Mutations in a minibinder directed at a bacterial DUF2835 protein

The site on this bacterial DUF2835 domain-containing protein mixed aromatic and aliphatic side chains with charged and polar ones. A binder had to cover the nonpolar surface while offering the polar groups partners in place of water. All structures and binding effects described here were computed, and none was measured experimentally.

Target sequence: MEMRQIIVDIYISADEYLNVYRGSAKSVSAVSRDGLRVQFPASILQRFVTREGIRGSFVITFDDANKFQSIEQLA

Starting minibinder, 83 residues: SDEEKDRELEEALEAFAAVVLAGDNSAEGTDRFSEAMDRAVEALARRGDSGEILREFVREHPELTEYVDLLVLFAKRVALAQQ

Co-folded model of the target and the binder:
Amino acid sequence: MEMRQIIVDIYISADEYLNVYRGSAKSVSAVSRDGLRVQFPASILQRFVTREGIRGSFVITFDDANKFQSIEQLA
Amino acid sequence: SDEEKDRELEEALEAFAAVVLAGDNSAEGTDRFSEAMDRAVEALARRGDSGEILREFVREHPELTEYVDLLVLFAKRVALAQQ
Repeated sequence: MEMRQIIVDIYISADEYLNVYRGSAKSVSAVSRDGLRVQFPASILQRFVTREGIRGSFVITFDDANKFQSIEQLA
Repeated sequence: SDEEKDRELEEALEAFAAVVLAGDNSAEGTDRFSEAMDRAVEALARRGDSGEILREFVREHPELTEYVDLLVLFAKRVALAQQ
């Protein structure tokens, strides 16, 4: 099983995240630093939400079936 | 009943605290976090008047104050959607 990592920079206001969290799609689209457009469940960002929304750089790890494995915020 | 809703809210908040303090960023931990937060948000929305319970929770877990504010914000959105 091979693991893949991408780095995404996320800038979503709290109101925008609430709309995605409550919406039927429940996913986030972002462009990685490598220029790849990726889509993942909004829930994987949930622990990083504050009253200011989500603002940071994240390393997201997937397996070779594109299954989410882990997420980590870069310091 | 208000007593039942109080118990449900207290249990949901304690489960949420446990998940936050575990700090598990794996897929399993992320699922547990989302489930615990959803449970707490729904219990808050059903209860309505939860000020005393939330104050005691923050007293017990002062490091979670910002999360409590977020739970309240989400619960208000859930309550409005149910009108």

Each variant was made from the baseline, meaning the best design up to that point. All mutations were in the binder.

F33L replaced a phenylalanine in binder helix 2 that lay against target Gln46 and Arg47. With this mutation, predicted binding weakened greatly. The binder could not be placed reliably on the target, leaving no contacts to explain the loss.

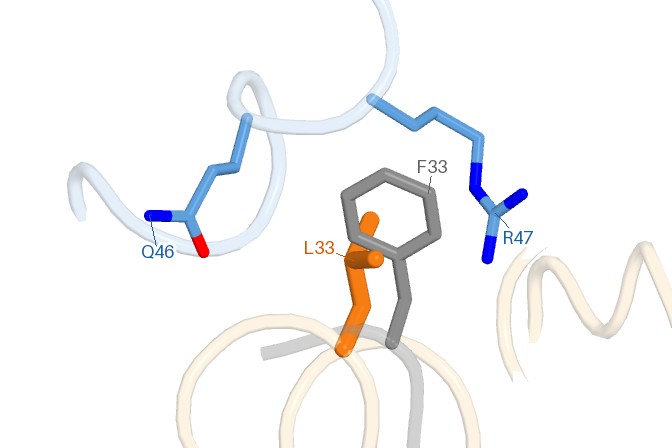
F33L beside target Gln46 and Arg47, with the old side chain in gray, the new one in orange and target residues in blue. The close-ups each come from a single predicted structure, whose polar contacts are dashed; the text follows the consensus of the predictions, so the two can differ.

T30P removed a helix 2 threonine that rested on target Ile44 and Phe68. The variant was predicted to associate far less readily than the baseline, and no dependable complex emerged. Proline lacks a backbone amide hydrogen and may have distorted the helix where a close fit was needed.

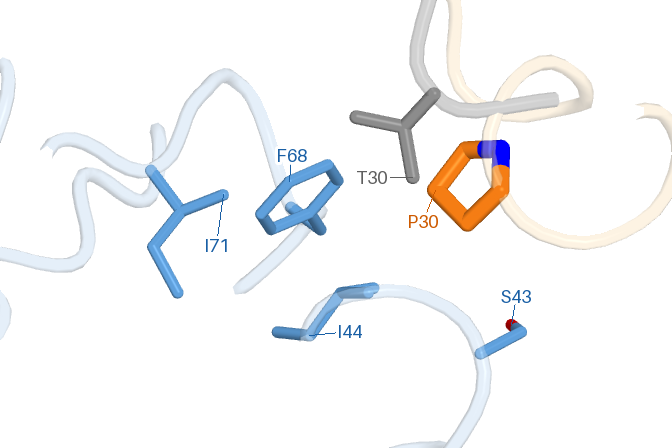
T30P with target Ser43, Ile44, Phe68 and Ile71.

A27R and F74Y were introduced together. Ala27, in helix 2, touched target Phe68 and Gln69 and shared a backbone hydrogen bond with the latter, while Phe74, in helix 4, contacted target Tyr17 and Leu18. The pair produced weaker computed binding. Arg27 kept the backbone bond but approached target Lys67, and Tyr74 lost the Tyr17 contact. Charge repulsion, poorer packing or both could have been responsible.

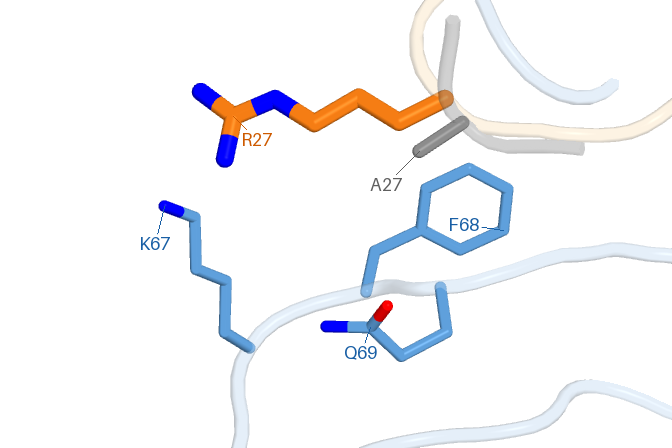
A27R with target Lys67, Phe68 and Gln69.

R77A truncated a helix 4 arginine that formed a salt bridge with target Asp15, leaned on Leu18 and hydrogen-bonded to Asn19. Predicted binding improved, and this variant became the baseline. Ala77 only grazed target Leu18 and Arg22, but binder Leu70 now reached target Arg51, and binder Phe74 reached target Val49. Removing the long side chain may have let the helix settle closer, outweighing the lost polar bonds.

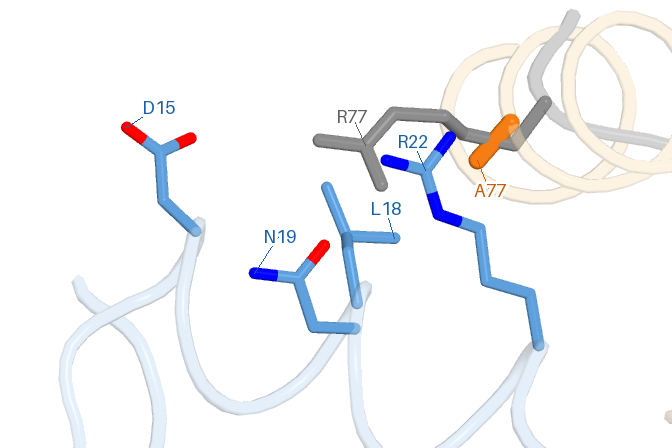
R77A with target Asp15, Leu18, Asn19 and Arg22.

F33L was applied to this new baseline, removing the ring next to target Gln46 and Arg47. It left the binder with much lower predicted affinity. No trustworthy arrangement of the two chains was obtained, so the cause remained unclear.

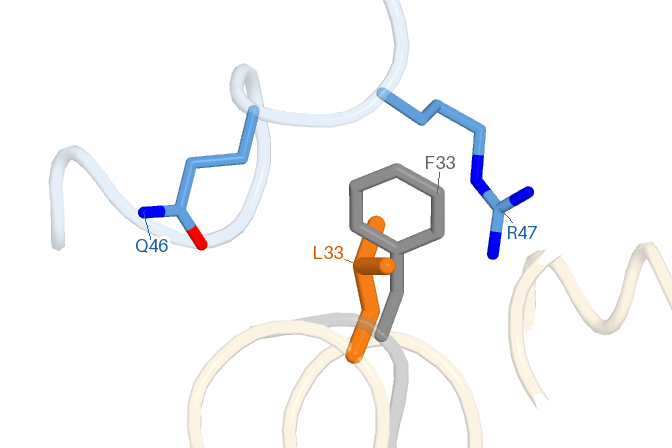
F33L with target Gln46 and Arg47.

M37F exchanged a helix 2 methionine that contacted target Gln46. With phenylalanine there, modelled binding improved, and the mutation was carried forward. Phe37 kept that contact and added one to target Tyr21. Its broad, rigid ring probably bridged the two residues better than the flexible methionine could.

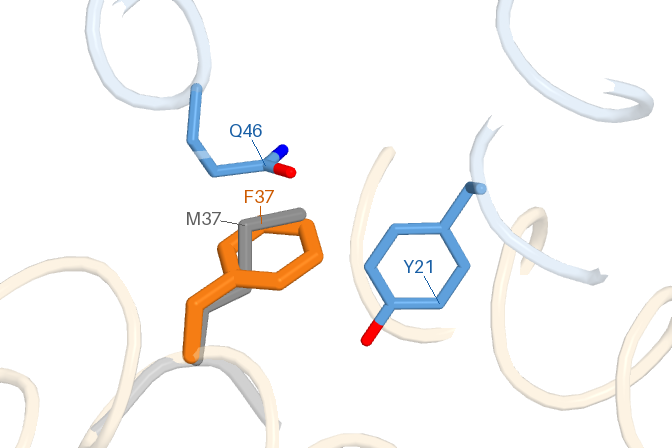
M37F with target Tyr21 and Gln46.

F33L was then made one helical turn from the new Phe37, at a point where Phe33 still met target Gln46 and Arg47. The variant was predicted to associate much less readily. Leu33 reached only Arg47, the backbone of binder Gly29 lost its hydrogen bond to that arginine, and binder Phe74 parted from target Val49. These scattered losses suggested a shift in how the binder was seated.

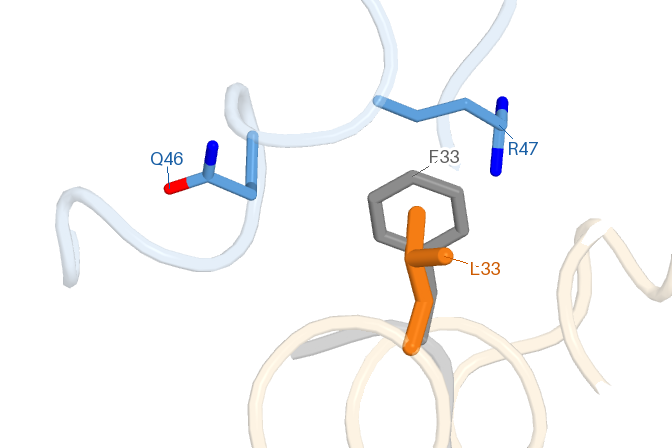
F33L shown against target Gln46 and Arg47.

V78N put an amide in place of a helix 4 valine that just brushed target Tyr21. The result was weaker predicted binding. Asn78 made no lasting target contact, and although binder Ala77 closed on target Leu18, binder Leu70 and Phe74 lost target Thr50 and Val49, respectively. A polar residue poorly suited to helices may have unsettled its neighbors.

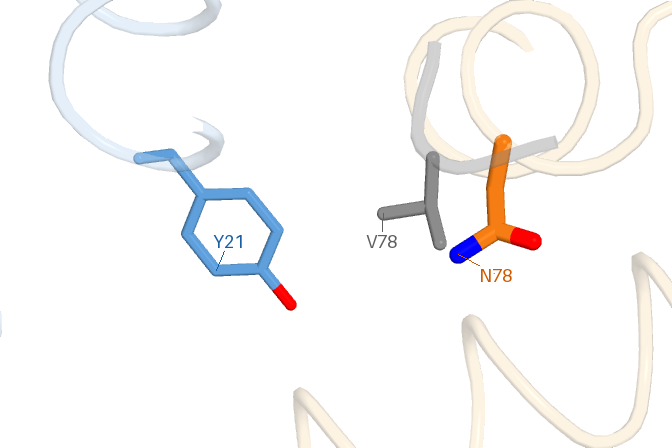
V78N with target Tyr21.

F16Y and V19A altered helix 1, where neither original residue touched the target consistently. Computed binding improved, and both mutations entered the baseline. Tyr16 stayed out of contact, Ala19 lightly touched target Arg47, and binder Asn25 gained packing against target Ile71. The benefit was probably indirect and could not be assigned to either mutation alone.

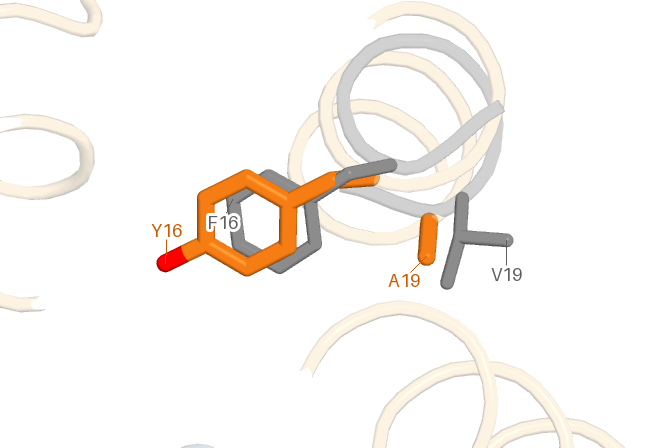
V19A and F16Y, with no target residue near enough to be drawn.

L73Y enlarged a helix 4 leucine that made only glancing contact with target Leu18. It left predicted affinity about the same, and the baseline was retained. Tyr73 hydrogen-bonded to target Asp15 and lay against Arg51, gains perhaps offset by the cost of stripping water from those charged groups.

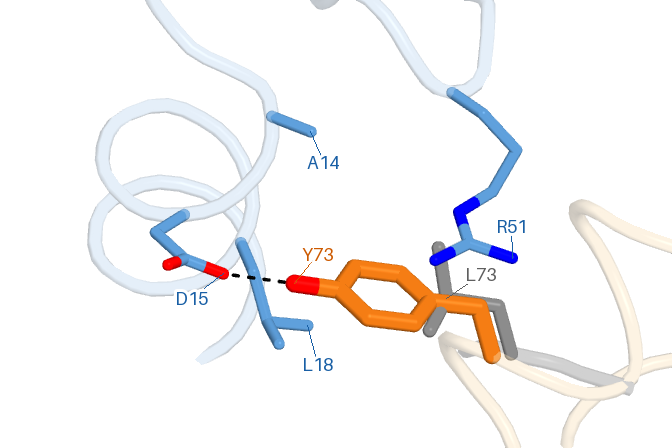
L73Y with target Ala14, Asp15, Leu18 and Arg51.

L70G was combined with L73Y in helix 4, where Leu70 sat on target Val49 and Thr50 and Leu73 skimmed Leu18. With both mutations, predicted binding weakened sharply. Tyr73 contacted target Ala14 and bonded to Asp15, whereas Gly70 scarcely reached Arg51. Since L73Y alone had been neutral, losing the Leu70 side chain was the likelier cause in this background.

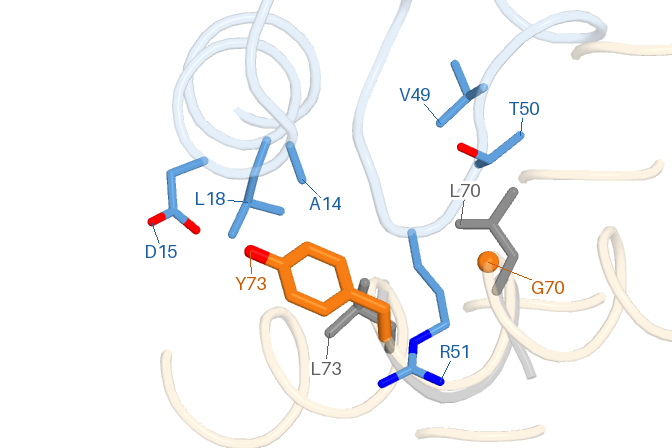
L70G and L73Y with target Ala14, Asp15, Leu18, Val49, Thr50 and Arg51.

F33L was examined with the helix 1 mutations present, replacing the ring that adjoined target Gln46 and Arg47. The variant was expected to associate less readily than the baseline. Leu33 retained only the Arg47 contact, and binder Gly29 lost its backbone bond to that residue. Leucine apparently gave up interactions without creating others.

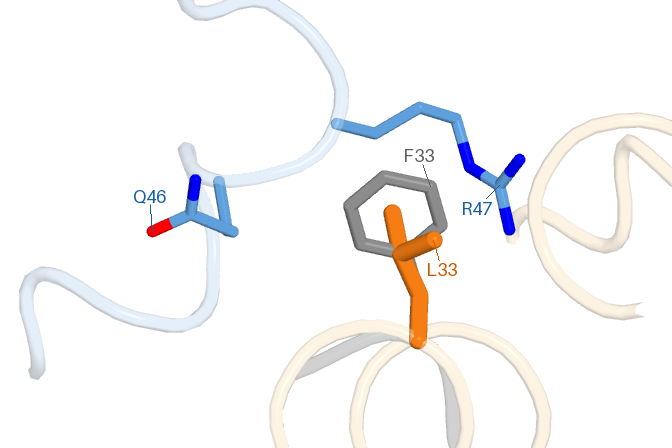
F33L alongside target Gln46 and Arg47.

F33A and L70G together trimmed two large side chains, Phe33 against target Gln46 and Arg47, and Leu70 against target Val49 and Thr50. The pair produced tighter predicted binding and was carried forward. Ala33 still contacted Arg47, while Gly70 grazed target Thr50 and Arg51. Binder Ser34 gained hydrogen bonds to target Gln46, and binder Asn25 reached target Glu72. In exchange, binder Asp24 and Gly29 lost backbone bonds to Arg47, and binder Ala27 lost packing with target Gln69. Shrinking both residues may have permitted a new seating, which would explain the contrast with earlier variants that shrank only one, although neither mutation was tested alone.

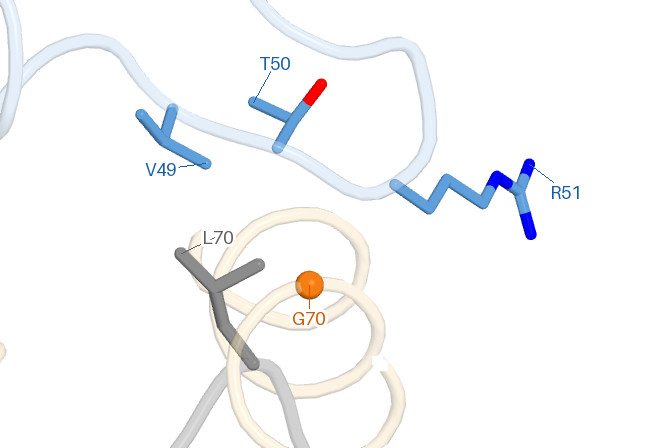
L70G with target Val49, Thr50 and Arg51.

D38N neutralized a helix 2 aspartate that hydrogen-bonded to target Tyr21 and Gln46 and pressed against the tyrosine. Modelled binding deteriorated. Asn38 preserved these interactions, and binder Tyr67 added a contact with target Phe48, so the contacts alone did not explain the result. A charged carboxylate may simply have accepted stronger hydrogen bonds.

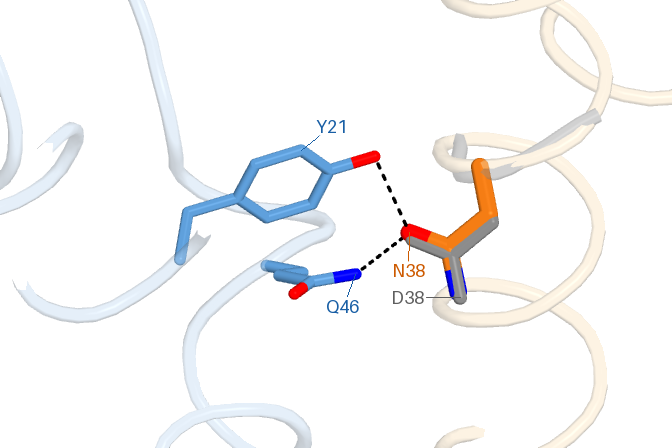
D38N with target Tyr21 and Gln46.

T30S and Y67E changed Thr30, which met target Ile44 and Phe68, and Tyr67 of helix 4, which covered target Thr50. They left the binder with far lower computed affinity. Ser30 only brushed Ile44, Phe68 and nearby target residues, and Glu67 hardly touched target Val49 and Thr50. Both sites lost nonpolar packing, a plausible cause that could not be apportioned between them.

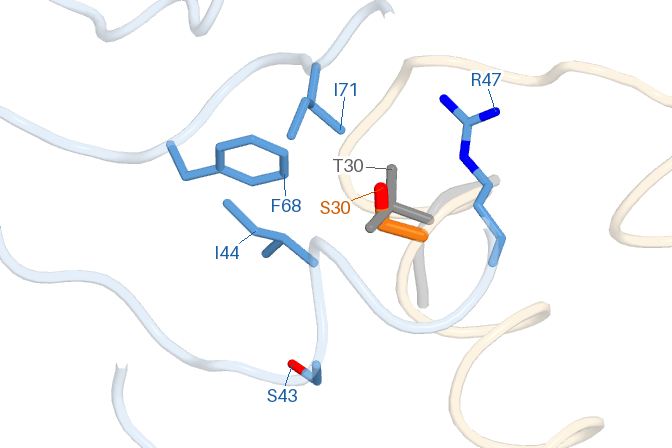
T30S with target Ser43, Ile44, Arg47, Phe68 and Ile71.

D38S shortened the aspartate that linked target Tyr21 and Gln46. With serine, predicted binding weakened. Ser38 kept only the hydrogen bond to Tyr21, and binder Ser34 lost a bond to Gln46, although binder Tyr67 gained contact with target Phe48. Taken with D38N, this suggested that both the charge and the reach of aspartate mattered.

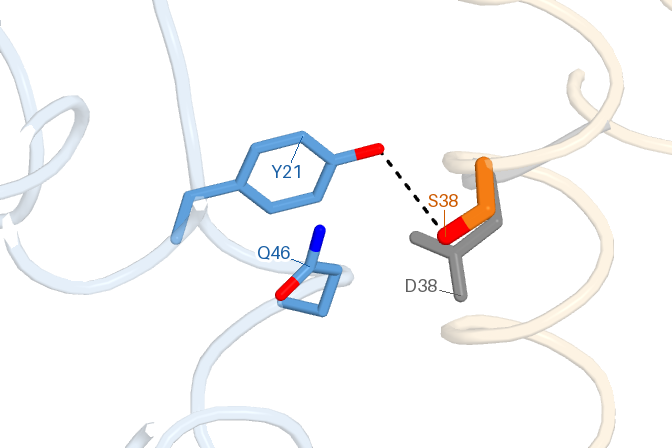
D38S with target Tyr21 and Gln46.

Y67W placed a larger ring where the helix 4 tyrosine rested on target Thr50. The variant was predicted to associate less readily. Trp67 kept that contact and added a hydrogen bond to the backbone of target Arg47, so its contacts offered no clear explanation. The bulkier indole may have fitted less comfortably.

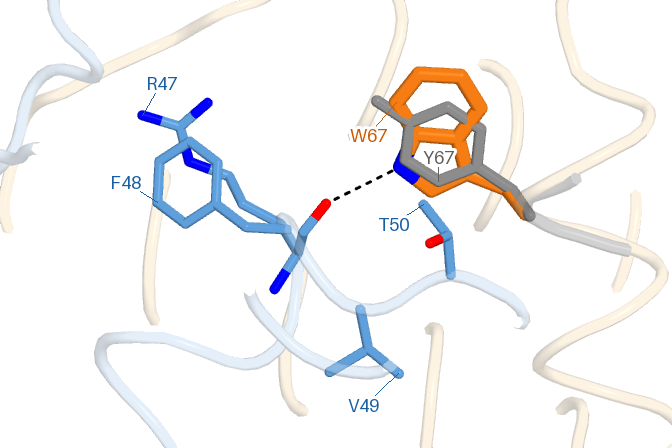
Y67W with target Arg47, Phe48, Val49 and Thr50.

N25D was paired with F74Y. Asn25, in a binder loop, hydrogen-bonded to target Arg47 and the Ile71 backbone and touched Ile71 and Glu72, while Phe74 nestled among target Tyr17, Leu18, Tyr21 and Val49. The combination yielded weaker computed binding. Asp25 formed a salt bridge with Arg47 but sat near the negative Glu72, and Tyr74 bonded to the backbone of target Thr50 but lost Tyr21. Repulsion or disturbed ring packing may have outweighed the new polar bonds.

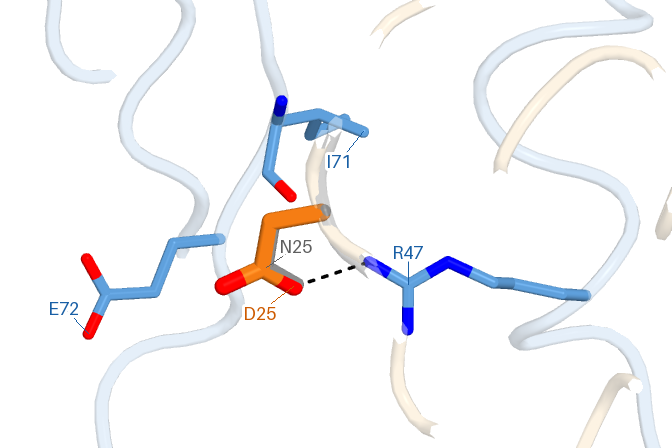
N25D with target Arg47, Ile71 and Glu72.

T30F and F37K altered helix 2, where Thr30 contacted target Ile44 and Phe68, and Phe37 spanned target Tyr21, Gln46 and Val49. Predicted binding deteriorated severely, and no reliable complex was obtained. Crowding at position 30 or a charge replacing the ring at position 37 could each have contributed.

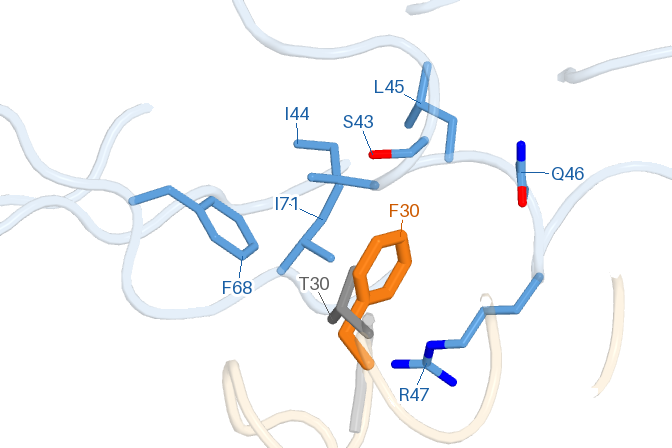
T30F with target Ser43, Ile44, Leu45, Gln46, Arg47, Phe68 and Ile71.

The best design overall carried F16Y, V19A, F33A, M37F, L70G and R77A. It was predicted to bind far better than the starting minibinder, and its interface was modelled with confidence.

Final sequence: SDEEKDRELEEALEAYAAAVLAGDNSAEGTDRASEAFDRAVEALARRGDSGEILREFVREHPELTEYVDGLVLFAKAVALAQQ

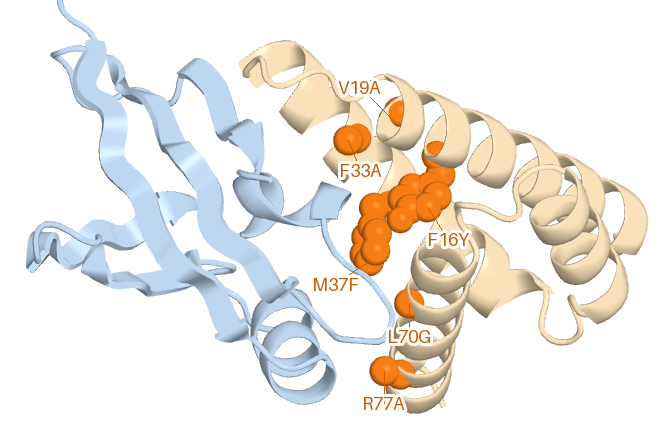
The whole final complex, with the target in pale blue, the binder in pale orange and side chains that differ from the start as orange spheres.

The predictions favored phenylalanines at binder positions 37 and 74, together covering target Tyr17, Leu18, Tyr21 and Val49. They also favored threonine at 30 against target Ile44 and Phe68, and tyrosine at 67 against target Thr50. Polar groups completed the interface: a carboxylate at 38 for target Tyr21 and Gln46, serine at 34 for Gln46, and a neutral amide at 25 between target Arg47 and Glu72. The best design also had backbone bonds from binder Asn25 and Ala27 to target Ile71 and Gln69, and salt bridges from binder Glu66 and Asp69, neither of which was varied, to target Arg51.

Small residues were preferred at binder position 77 and, jointly, at 33 and 70, while Tyr16 and Ala19 helped as a pair. The predictions disfavored leucine at 33, glycine at 70 with Phe33 still present, asparagine at 78 and loss of the charge at 38. Less certainly, because most such mutations came in pairs, they argued against resizing Thr30, using tyrosine at 74, or placing like charges beside target Lys67 and Glu72. Overall, the fit of the helices appeared to matter more to predicted binding than added hydrogen bonds.